Side-chain choices for a minibinder against a Bacillota acyltransferase

The chemical problem at this site is how to get a specific fit on a mostly greasy surface. The target is 1-acyl-sn-glycerol-3-phosphate acyltransferase from Bacillota, and the patch in question combines a helical stretch rich in aliphatic and aromatic side chains with a neighboring loop. Such groups offer few directional interactions, so a partner has to rely largely on shape.

Target sequence: MLYKVIRQLFAWIFQIFYRWDVQGRENLPDEGAFLLCANHISWWDPPLMGAVTSRTVRFMAKEELFKIPVFGKILPKVNAFPVKRDSADRRAIKTALDTLKSGGVVGIFPEGTRSKTDDLLPPQAGVGLIAVKSEAPVVPAAIVGPYKLFRPIQVRIGKPMTFPQHYGTRVKAEHLEDTAQKIMEEIGRLRKV

Starting minibinder, 63 residues: SDEEKERIAQSLEEMAENTGNLDLSLFLFVVAGIVRFETESLEQAREVARLGVEYARRYLANN

In silico complex, binder last:
Amino acid sequence: MLYKVIRQLFAWIFQIFYRWDVQGRENLPDEGAFLLCANHISWWDPPLMGAVTSRTVRFMAKEELFKIPVFGKILPKVNAFPVKRDSADRRAIKTALDTLKSGGVVGIFPEGTRSKTDDLLPPQAGVGLIAVKSEAPVVPAAIVGPYKLFRPIQVRIGKPMTFPQHYGTRVKAEHLEDTAQKIMEEIGRLRKV
Amino acid sequence: SDEEKERIAQSLEEMAENTGNLDLSLFLFVVAGIVRFETESLEQAREVARLGVEYARRYLANN
């Protein structure tokens, strides 16, 4: 299966050329659904987050990438799914929820784009909705860069988070914003030494 | 220079095509990409290539 080949390839790249330093791998569930949430600093981030776990992680990828011939053939084979830029993408949210209901793993970068500074960007609205509606645990992760050849890239994986105070009730925007903010705060905490 | 980095990358791509192993082929193609787009100097490009080839040789010797 191409996913396992791609995962192994990037594990070698990160080990050999970026001297990856992964902490908290034990916090990743061995089975069952979870939402993997990390900050976003580089195009290397999705392959890095896919490489740190033996679980198949479905990442959102910008719809435009699926239109590029090579990516359009490879992205579906690594279980990526498209998301529209700058809109409430009901289809992408449904795909994420269906994946989590099936016991799968979804990877999200709550910032929605790469941060070009040391600061975290505000979370996209969809992360809170997916976390609350799926009721799946959220595993926060911090990617501490920059990516420099032969200098360590650090990954710090935190303990799973749940939000049972918001589950099973009528979804309110403030609950979704609170959930997304708490996820971002934990990522921020993990980024600090 | 960029011309020398290009020759290094091309050599890696030729190795990738000839390994007979899918995992190593993809690995070496990515290493060639790193040489072209991520290295800041010819010296760094040479070190990336050296490590990539060393890993491939070790992997083949153990399989």
């Amino acid at each position: 299966m191409l996913y396992k080949v791609i995962r192994q390839l990037f594990a070698w790249i990160f080990q050999i050329f970026y001297r990856w330093d992964v902490q908290g791998r034990e916090n990743l569930p061995d089975e069952g659904a979870f939402l993997l949430c990390a900050n976003h600093i580089s195009w290397w981030d999705p392959p890095l987050m896919g490489a740190v776990t033996s679980r198949t992680v479905r990442f959102m990828a910008k719809e435009e990438l699926f239109k590029i011939p090579v990516f359009g053939k490879i992205l579906p084979k690594v279980n990526a799914f498209p998301v529209k830029r700058d809109s409430a993408d009901r289809r992408a949210i449904k795909t994420a929820l269906d994946t989590l209901k099936s016991g799968g793993v979804v990877g999200i970068f709550p910032e929605g784009t790469r941060s070009k500074t040391d600061d975290l960007l505000p979370p996209q609205a969809g992360v809170g909705l997916i976390a609350v509606k799926s009721e799946a645990p959220v595993v926060p992760a911090a990617i501490v860069g920059p990516y420099k050849l032969f200098r360590p890239i650090q990954v710090r994986i935190g303990k799973p988070m749940t939000f049972p105070q918001h589950y099973g009730t009528r979804v309110k925007a403030e609950h979704l914003e609170d959930t997304a903010q708490k996820i971002m705060e934990e990522i921020g905490r993990l980024r600090k030494v | 220079s960029d011309e020398e980095k290009e020759r290094i990358a091309q050599s890696l791509e030729e190795m990738a095509e000839n390994t007979g192993n899918l995992d190593l082929s993809l690995f070496l193609f990515v290493v060639a990409g790193i040489v072209r787009f991520e290295t800041e100097s010819l010296e760094q490009a040479r070190e990336v290539a050296r490590l990539g080839v060393e890993y491939a040789r070790r992997y083949l010797a153990n399989n």

The structures and binding outcomes here are all predictions, with no laboratory measurements behind them.

In the starting model, helix 2 of the binder runs along target V5, L9, W12, I13, I16 and F17 and reaches target W44 and L149. Helix 3 shares target W12, I16 and F17 and covers the target loop at L149 and F150. Each step mutates the best design so far and is judged against it.

1. The modeled change is T39A+Y55R, and it appears to enhance binding. Binder position 39 sits in a loop and only grazes target L149, as threonine or as alanine. On helix 3, Y55 packs against target W12 and I16 and hydrogen bonds to that tryptophan. Arginine keeps the packing, presumably through its long aliphatic stem, but loses the hydrogen bond. These contacts don't explain the gain, and neither mutation can take the credit alone. Both are carried forward.

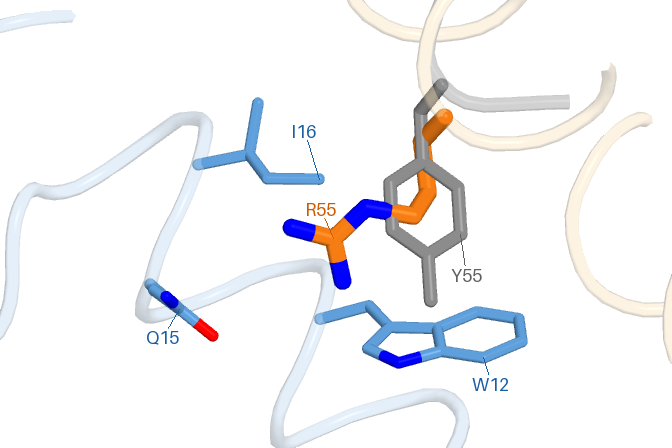
Y55R beside target W12, Q15 and I16, with the old side chain in gray, the new one in orange and target residues in blue. Here and below, any dashes link polar atoms that lie close in one sampled model; only those that persist from model to model count as bonds in the text.

2. With F27L, predicted affinity is sharply down. Binder F27 projects from helix 2 onto target L9, W12 and I13, in the middle of the hydrophobic patch, and the leucine variant cannot be placed on the target with confidence. Leucine is also nonpolar, so the likely loss is the reach and broad, flat face of the ring. F27 stays.

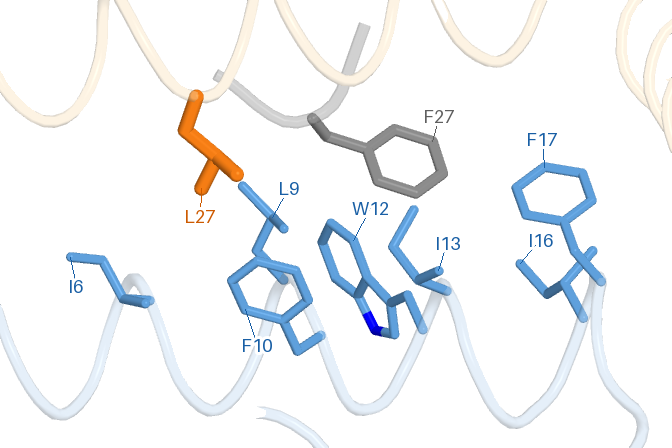
F27L laid onto the earlier design's pose, among target residues including L9, W12, I13 and F17.

3. For Q44Y+L51A, the model expects binding to fall steeply. Both positions are on helix 3, where Q44 rests against target L149 and L51 fits against target I16, F17 and F150. The variant has no reliable pose. Alanine could leave a hollow between the target's helix and loop, and tyrosine could crowd the loop, but the two effects can't be separated here. Neither mutation is kept.

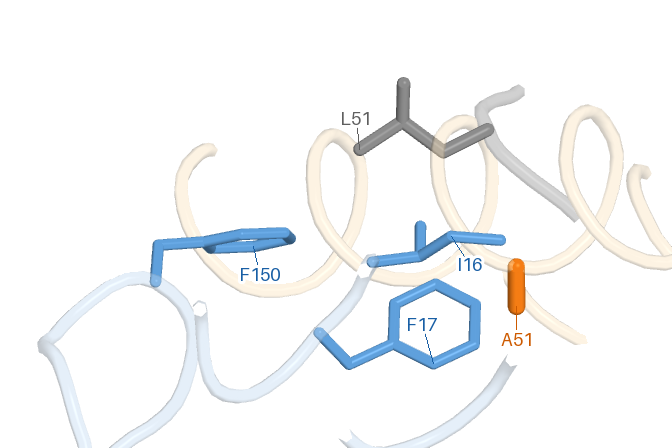
L51A superimposed on the earlier design's pose, with target I16, F17 and F150.

4. G52A+R55P is modeled next, and it appears to impair binding badly. Binder position 52 just brushes target F17 before and after. R55 lies against target W12 and I16, whereas proline keeps only the isoleucine contact. Proline also lacks the backbone NH needed within a helix, so it may distort helix 3, although the added methyl at 52 could contribute too. The pair is dropped.

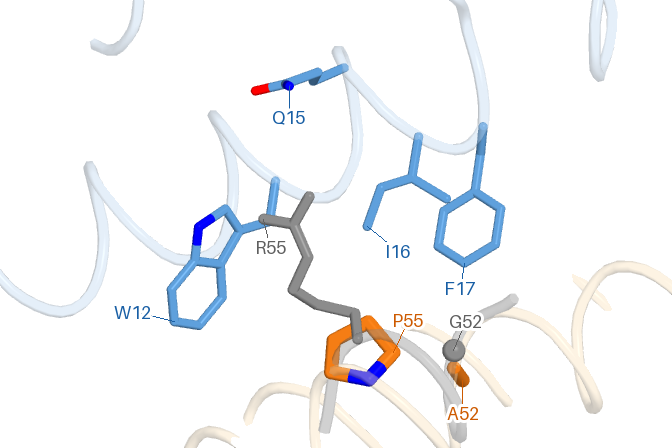
G52A+R55P near target W12, Q15, I16 and F17.

5. V30Y is flagged with a large drop in predicted affinity. Binder V30, on helix 2, sits against target I13, and with tyrosine there no trustworthy complex emerges. A reasonable inference is that the two helices approach too closely at this point to admit a long ring with a polar tip. Valine is retained.

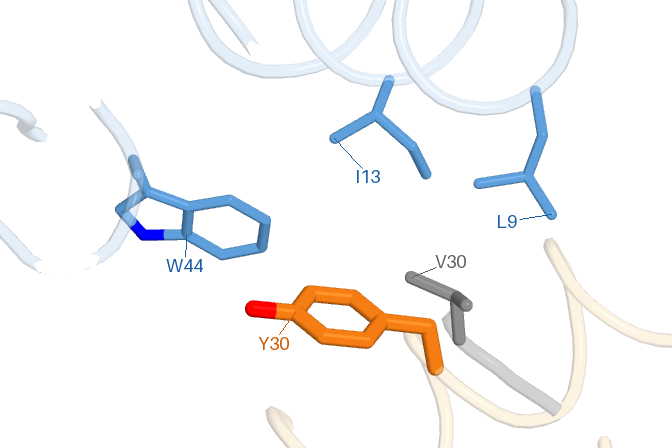
V30Y laid onto the earlier design's pose, with target L9, I13 and W44.

6. For F27V+V31F, binding is expected to fall a long way. In the best design so far, F27 covers target L9, W12 and I13, while V31 meets target F17. The swap preserves composition and moves the ring one turn along helix 2, yet the model can no longer settle on a pose. As in step 2, this suggests that the placement of bulk matters, though either mutation could be responsible. Both are discarded.

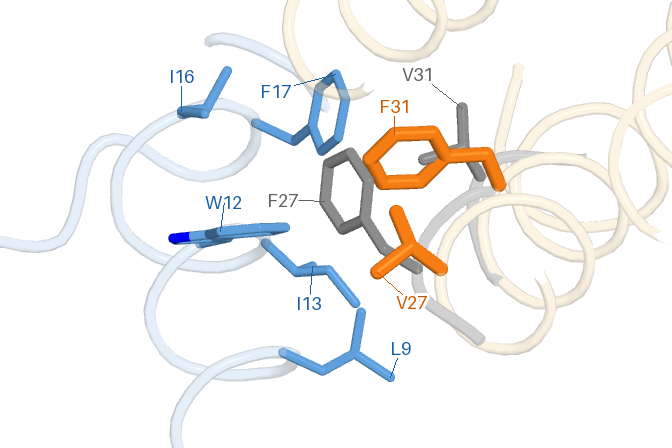
F27V+V31F with target L9, W12, I13, I16 and F17.

7. Here the modeled mutation is E40D, which appears to weaken binding greatly. Binder E40, in the loop between helices 2 and 3, forms a salt bridge with target K148. The aspartate variant has no dependable placement. It keeps the charge but is one methylene shorter, so in this particular design it may fail to reach the lysine or may alter the loop's shape. E40 stays.

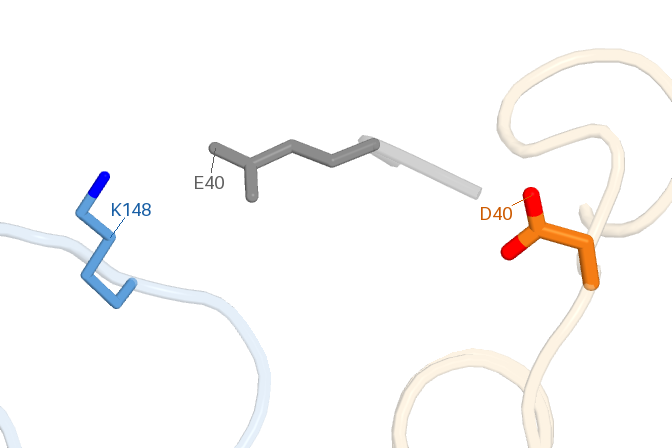
E40D superimposed on the earlier design's pose, beside target K148.

8. With S11A+R55Y, predicted affinity is essentially flat. Binder position 11, on helix 1, makes no lasting target contact in either form. Tyrosine at 55 packs against target W12 and I16 as arginine does and restores the hydrogen bond to the tryptophan, with no evident benefit. This hints that the gain in step 1 owes something to T39A, though S11A clouds the comparison. The best design so far is unchanged.

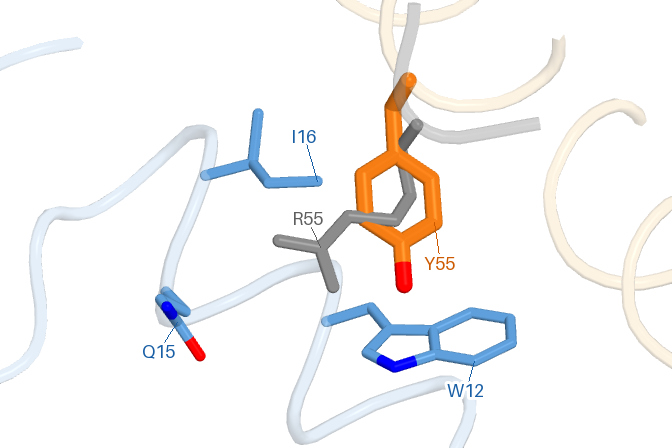
R55Y next to target W12, Q15 and I16.

9. For L24Y+E47L, the model expects a severe loss of binding. L24 on helix 2 has no consistent target contact at this stage, and E47 on helix 3 leans on target F150. Leucine might seem a natural partner for that ring, but the variant gives no credible pose, so there are no new contacts to show which mutation is at fault. Neither goes forward.

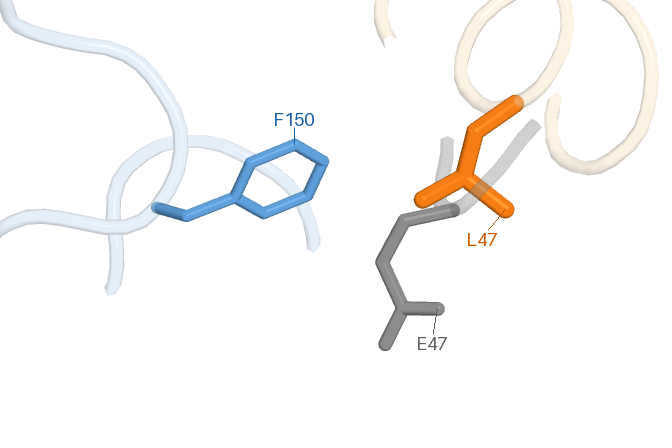
E47L beside target F150.

10. Modeling L24F+Q44M suggests that it strongly impairs binding. Binder L24 again starts without a steady partner, Q44 starts against target L149, and the mutated binder can't be positioned reliably. Both aromatic replacements at 24 have now fared poorly, but each comes with a mutation facing the target loop, so the cause remains open. The pair is set aside.

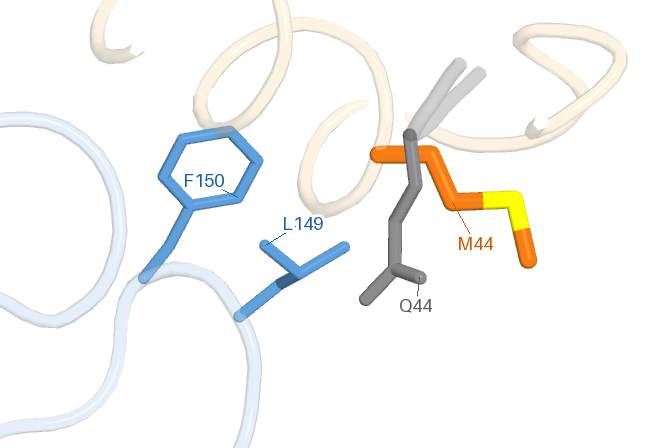
Q44M laid onto the earlier design's pose, with target L149 and F150.

11. D23P is flagged as up in predicted affinity. Binder position 23 lies near the start of helix 2 and touches target V5 as either aspartate or proline. The partner is unchanged, so the benefit plausibly comes from putting a nonpolar ring beside the valine in place of a carboxylate. Proline is also much easier to accommodate in a helix's first turn than in its body, where step 4 puts it. D23P joins the best design so far.

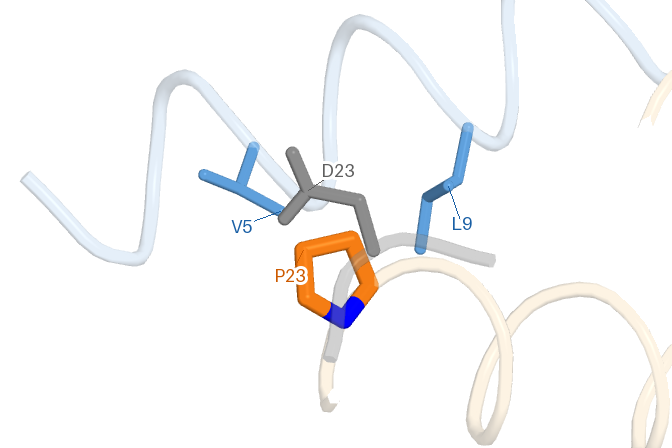
D23P near target V5 and L9.

12. For A39S+Q44Y, the model expects binding to drop sharply. Binder A39 only skims target L149, while Q44 packs against it, and the variant yields no convincing complex. Every pair that replaces Q44 has now lost heavily, which suggests that a modest polar side chain suits this edge of the site better than tyrosine or methionine. Q44 is never changed alone, however, so that remains an inference. Both mutations are dropped.

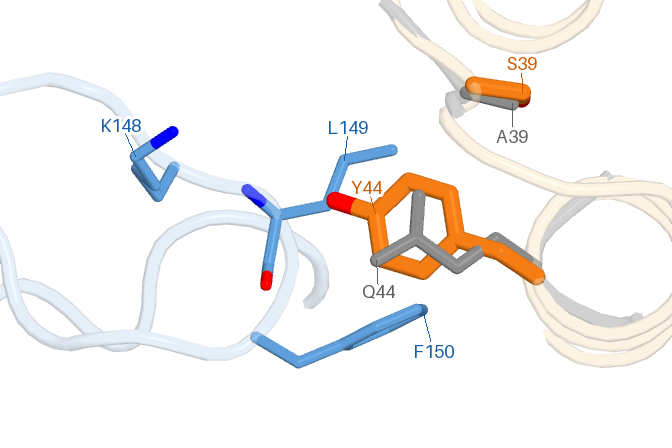
A39S+Q44Y superimposed on the earlier design's pose, with target K148, L149 and F150.

13. The modeled pair is P23L+R55Q, and it appears to strengthen binding. Where binder P23 touches only target V5, leucine reaches target V5, Q8, L9 and W12. Glutamine at 55 keeps arginine's packing against target W12 and I16. Neighbors gain as well: binder L22 now meets target V5, binder L24 meets target W12, and binder F27 picks up target F17. Closer seating of helix 2 around the leucine is an attractive explanation, but a contribution from Q55 can't be excluded. Both are carried forward.

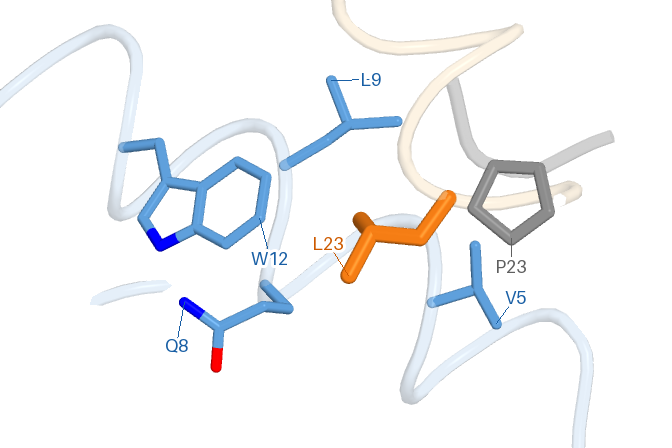
P23L with target V5, Q8, L9 and W12.

14. With Y59M, predicted affinity is down. Either residue at this position, late in helix 3, contacts target W12, but helix 2 packs differently. Binder L22 loses target V5, binder L23 loses target Q8 and binder L24 loses target W12, while binder F27 gains target L9. The rigid tyrosine ring may brace the arrangement around the tryptophan better than flexible methionine can. Y59 stays.

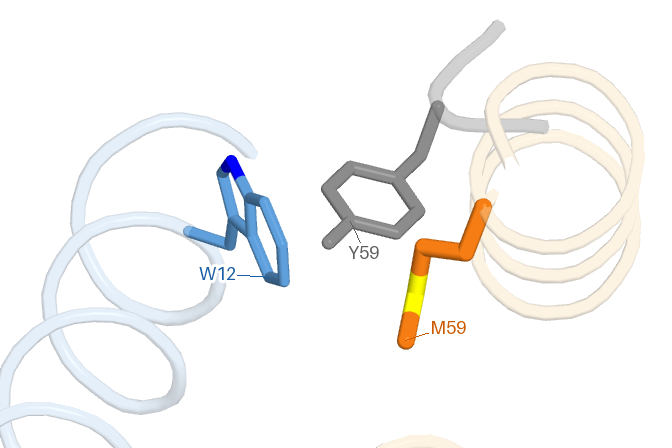
Y59M beside target W12.

15. For E40D+E47R, the model expects binding to hold about level. By now binder E40 only brushes target K148, and aspartate makes no steady contact. Having no salt bridge left to lose may explain the contrast with step 7, though compensation by E47R is also possible. Arginine at 47 lies against target F150 just as glutamate does, which suggests that the ring uses the side chain's methylenes whatever the charge at its tip. Neither mutation is adopted.

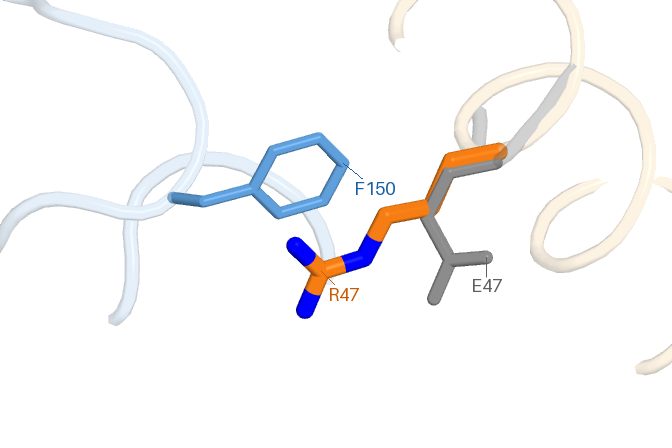
E47R next to target F150.

16. S11A+R46E, as modeled, appears to leave binding about the same. Binder position 11 on helix 1 and position 46 on helix 3 make no persistent contact with the target before or after. That is probably why even a charge reversal passes with little effect. The best design so far keeps S11 and R46.

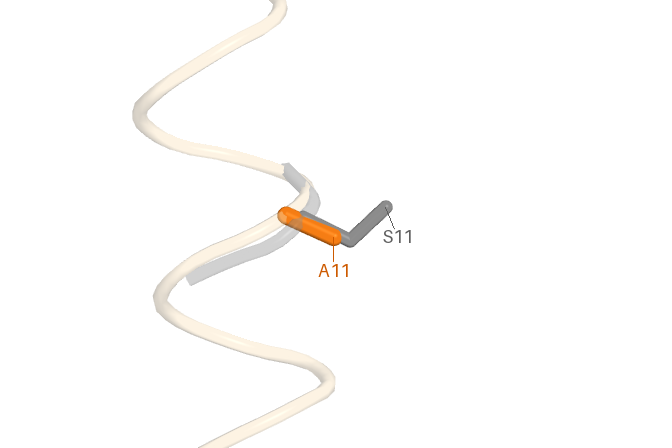
S11A, with no target residue close enough to be drawn.

17. L23I+L26V is flagged as far down in predicted affinity. On helix 2, isoleucine at 23 keeps target V5 and L9 but gives up target Q8 and W12, while position 26 touches target L9 either way. The contacts that binder L22, L24 and F27 gain in step 13 disappear too. Both new residues branch at the beta carbon, which puts bulk near the backbone and suits a helix less well than leucine, so either could unseat this segment. The pair is rejected.

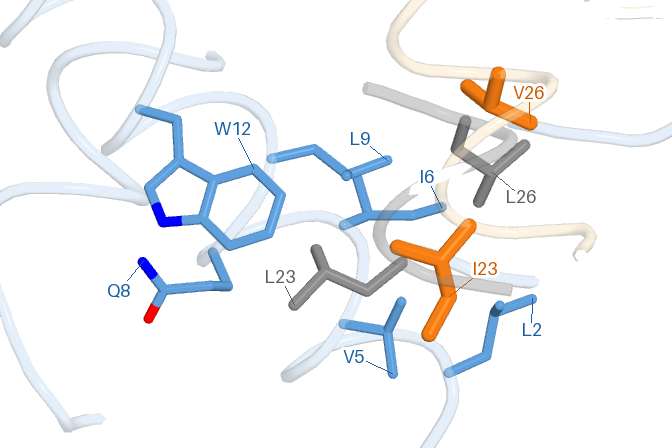
L23I+L26V among target L2, V5, I6, Q8, L9 and W12.

The best design overall is the one from step 13, which differs from the start by D23L+T39A+Y55Q. It is predicted to bind far better than the starting design, and its interface is modeled with confidence.

Final sequence: SDEEKERIAQSLEEMAENTGNLLLSLFLFVVAGIVRFEAESLEQAREVARLGVEQARRYLANN

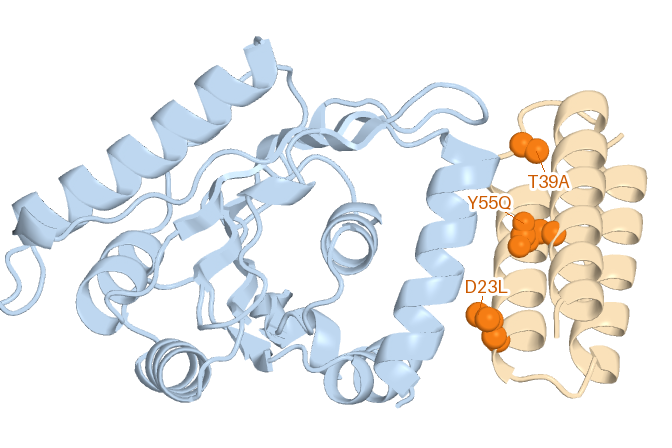
The whole final complex, with the target in pale blue, the binder in pale orange and side chains that differ from the start as orange spheres.

What the predictions favor for this target is a closely fitted nonpolar stripe along binder helix 2. It begins with leucines at 22, 23, 24 and 26 around target V5, L9 and W12, continues with the ring of binder F27 over target W12, I13 and F17, and narrows to compact valines at 30 and 31. Binder I34 and V48 link target F17 to the target loop, and binder E38 hydrogen bonds to target Y18, though these positions are never varied. On helix 3, the favored residues are Q44 against target L149, L51 between target I16, F17 and F150, and aromatic Y59 on target W12. Binder position 55 accepts tyrosine, arginine or glutamine, and position 47 appears to take a long side chain of either charge.

The predictions argue against shrinking binder F27, putting a large ring at 30, leaving aspartate at 23, trading Y59 for methionine, or shortening E40 while it bridges to target K148. On the less certain evidence of paired mutations, they also disfavor replacing binder Q44, trimming L51, aromatics at 24, proline within helix 3 and beta-branched residues at 23 and 26.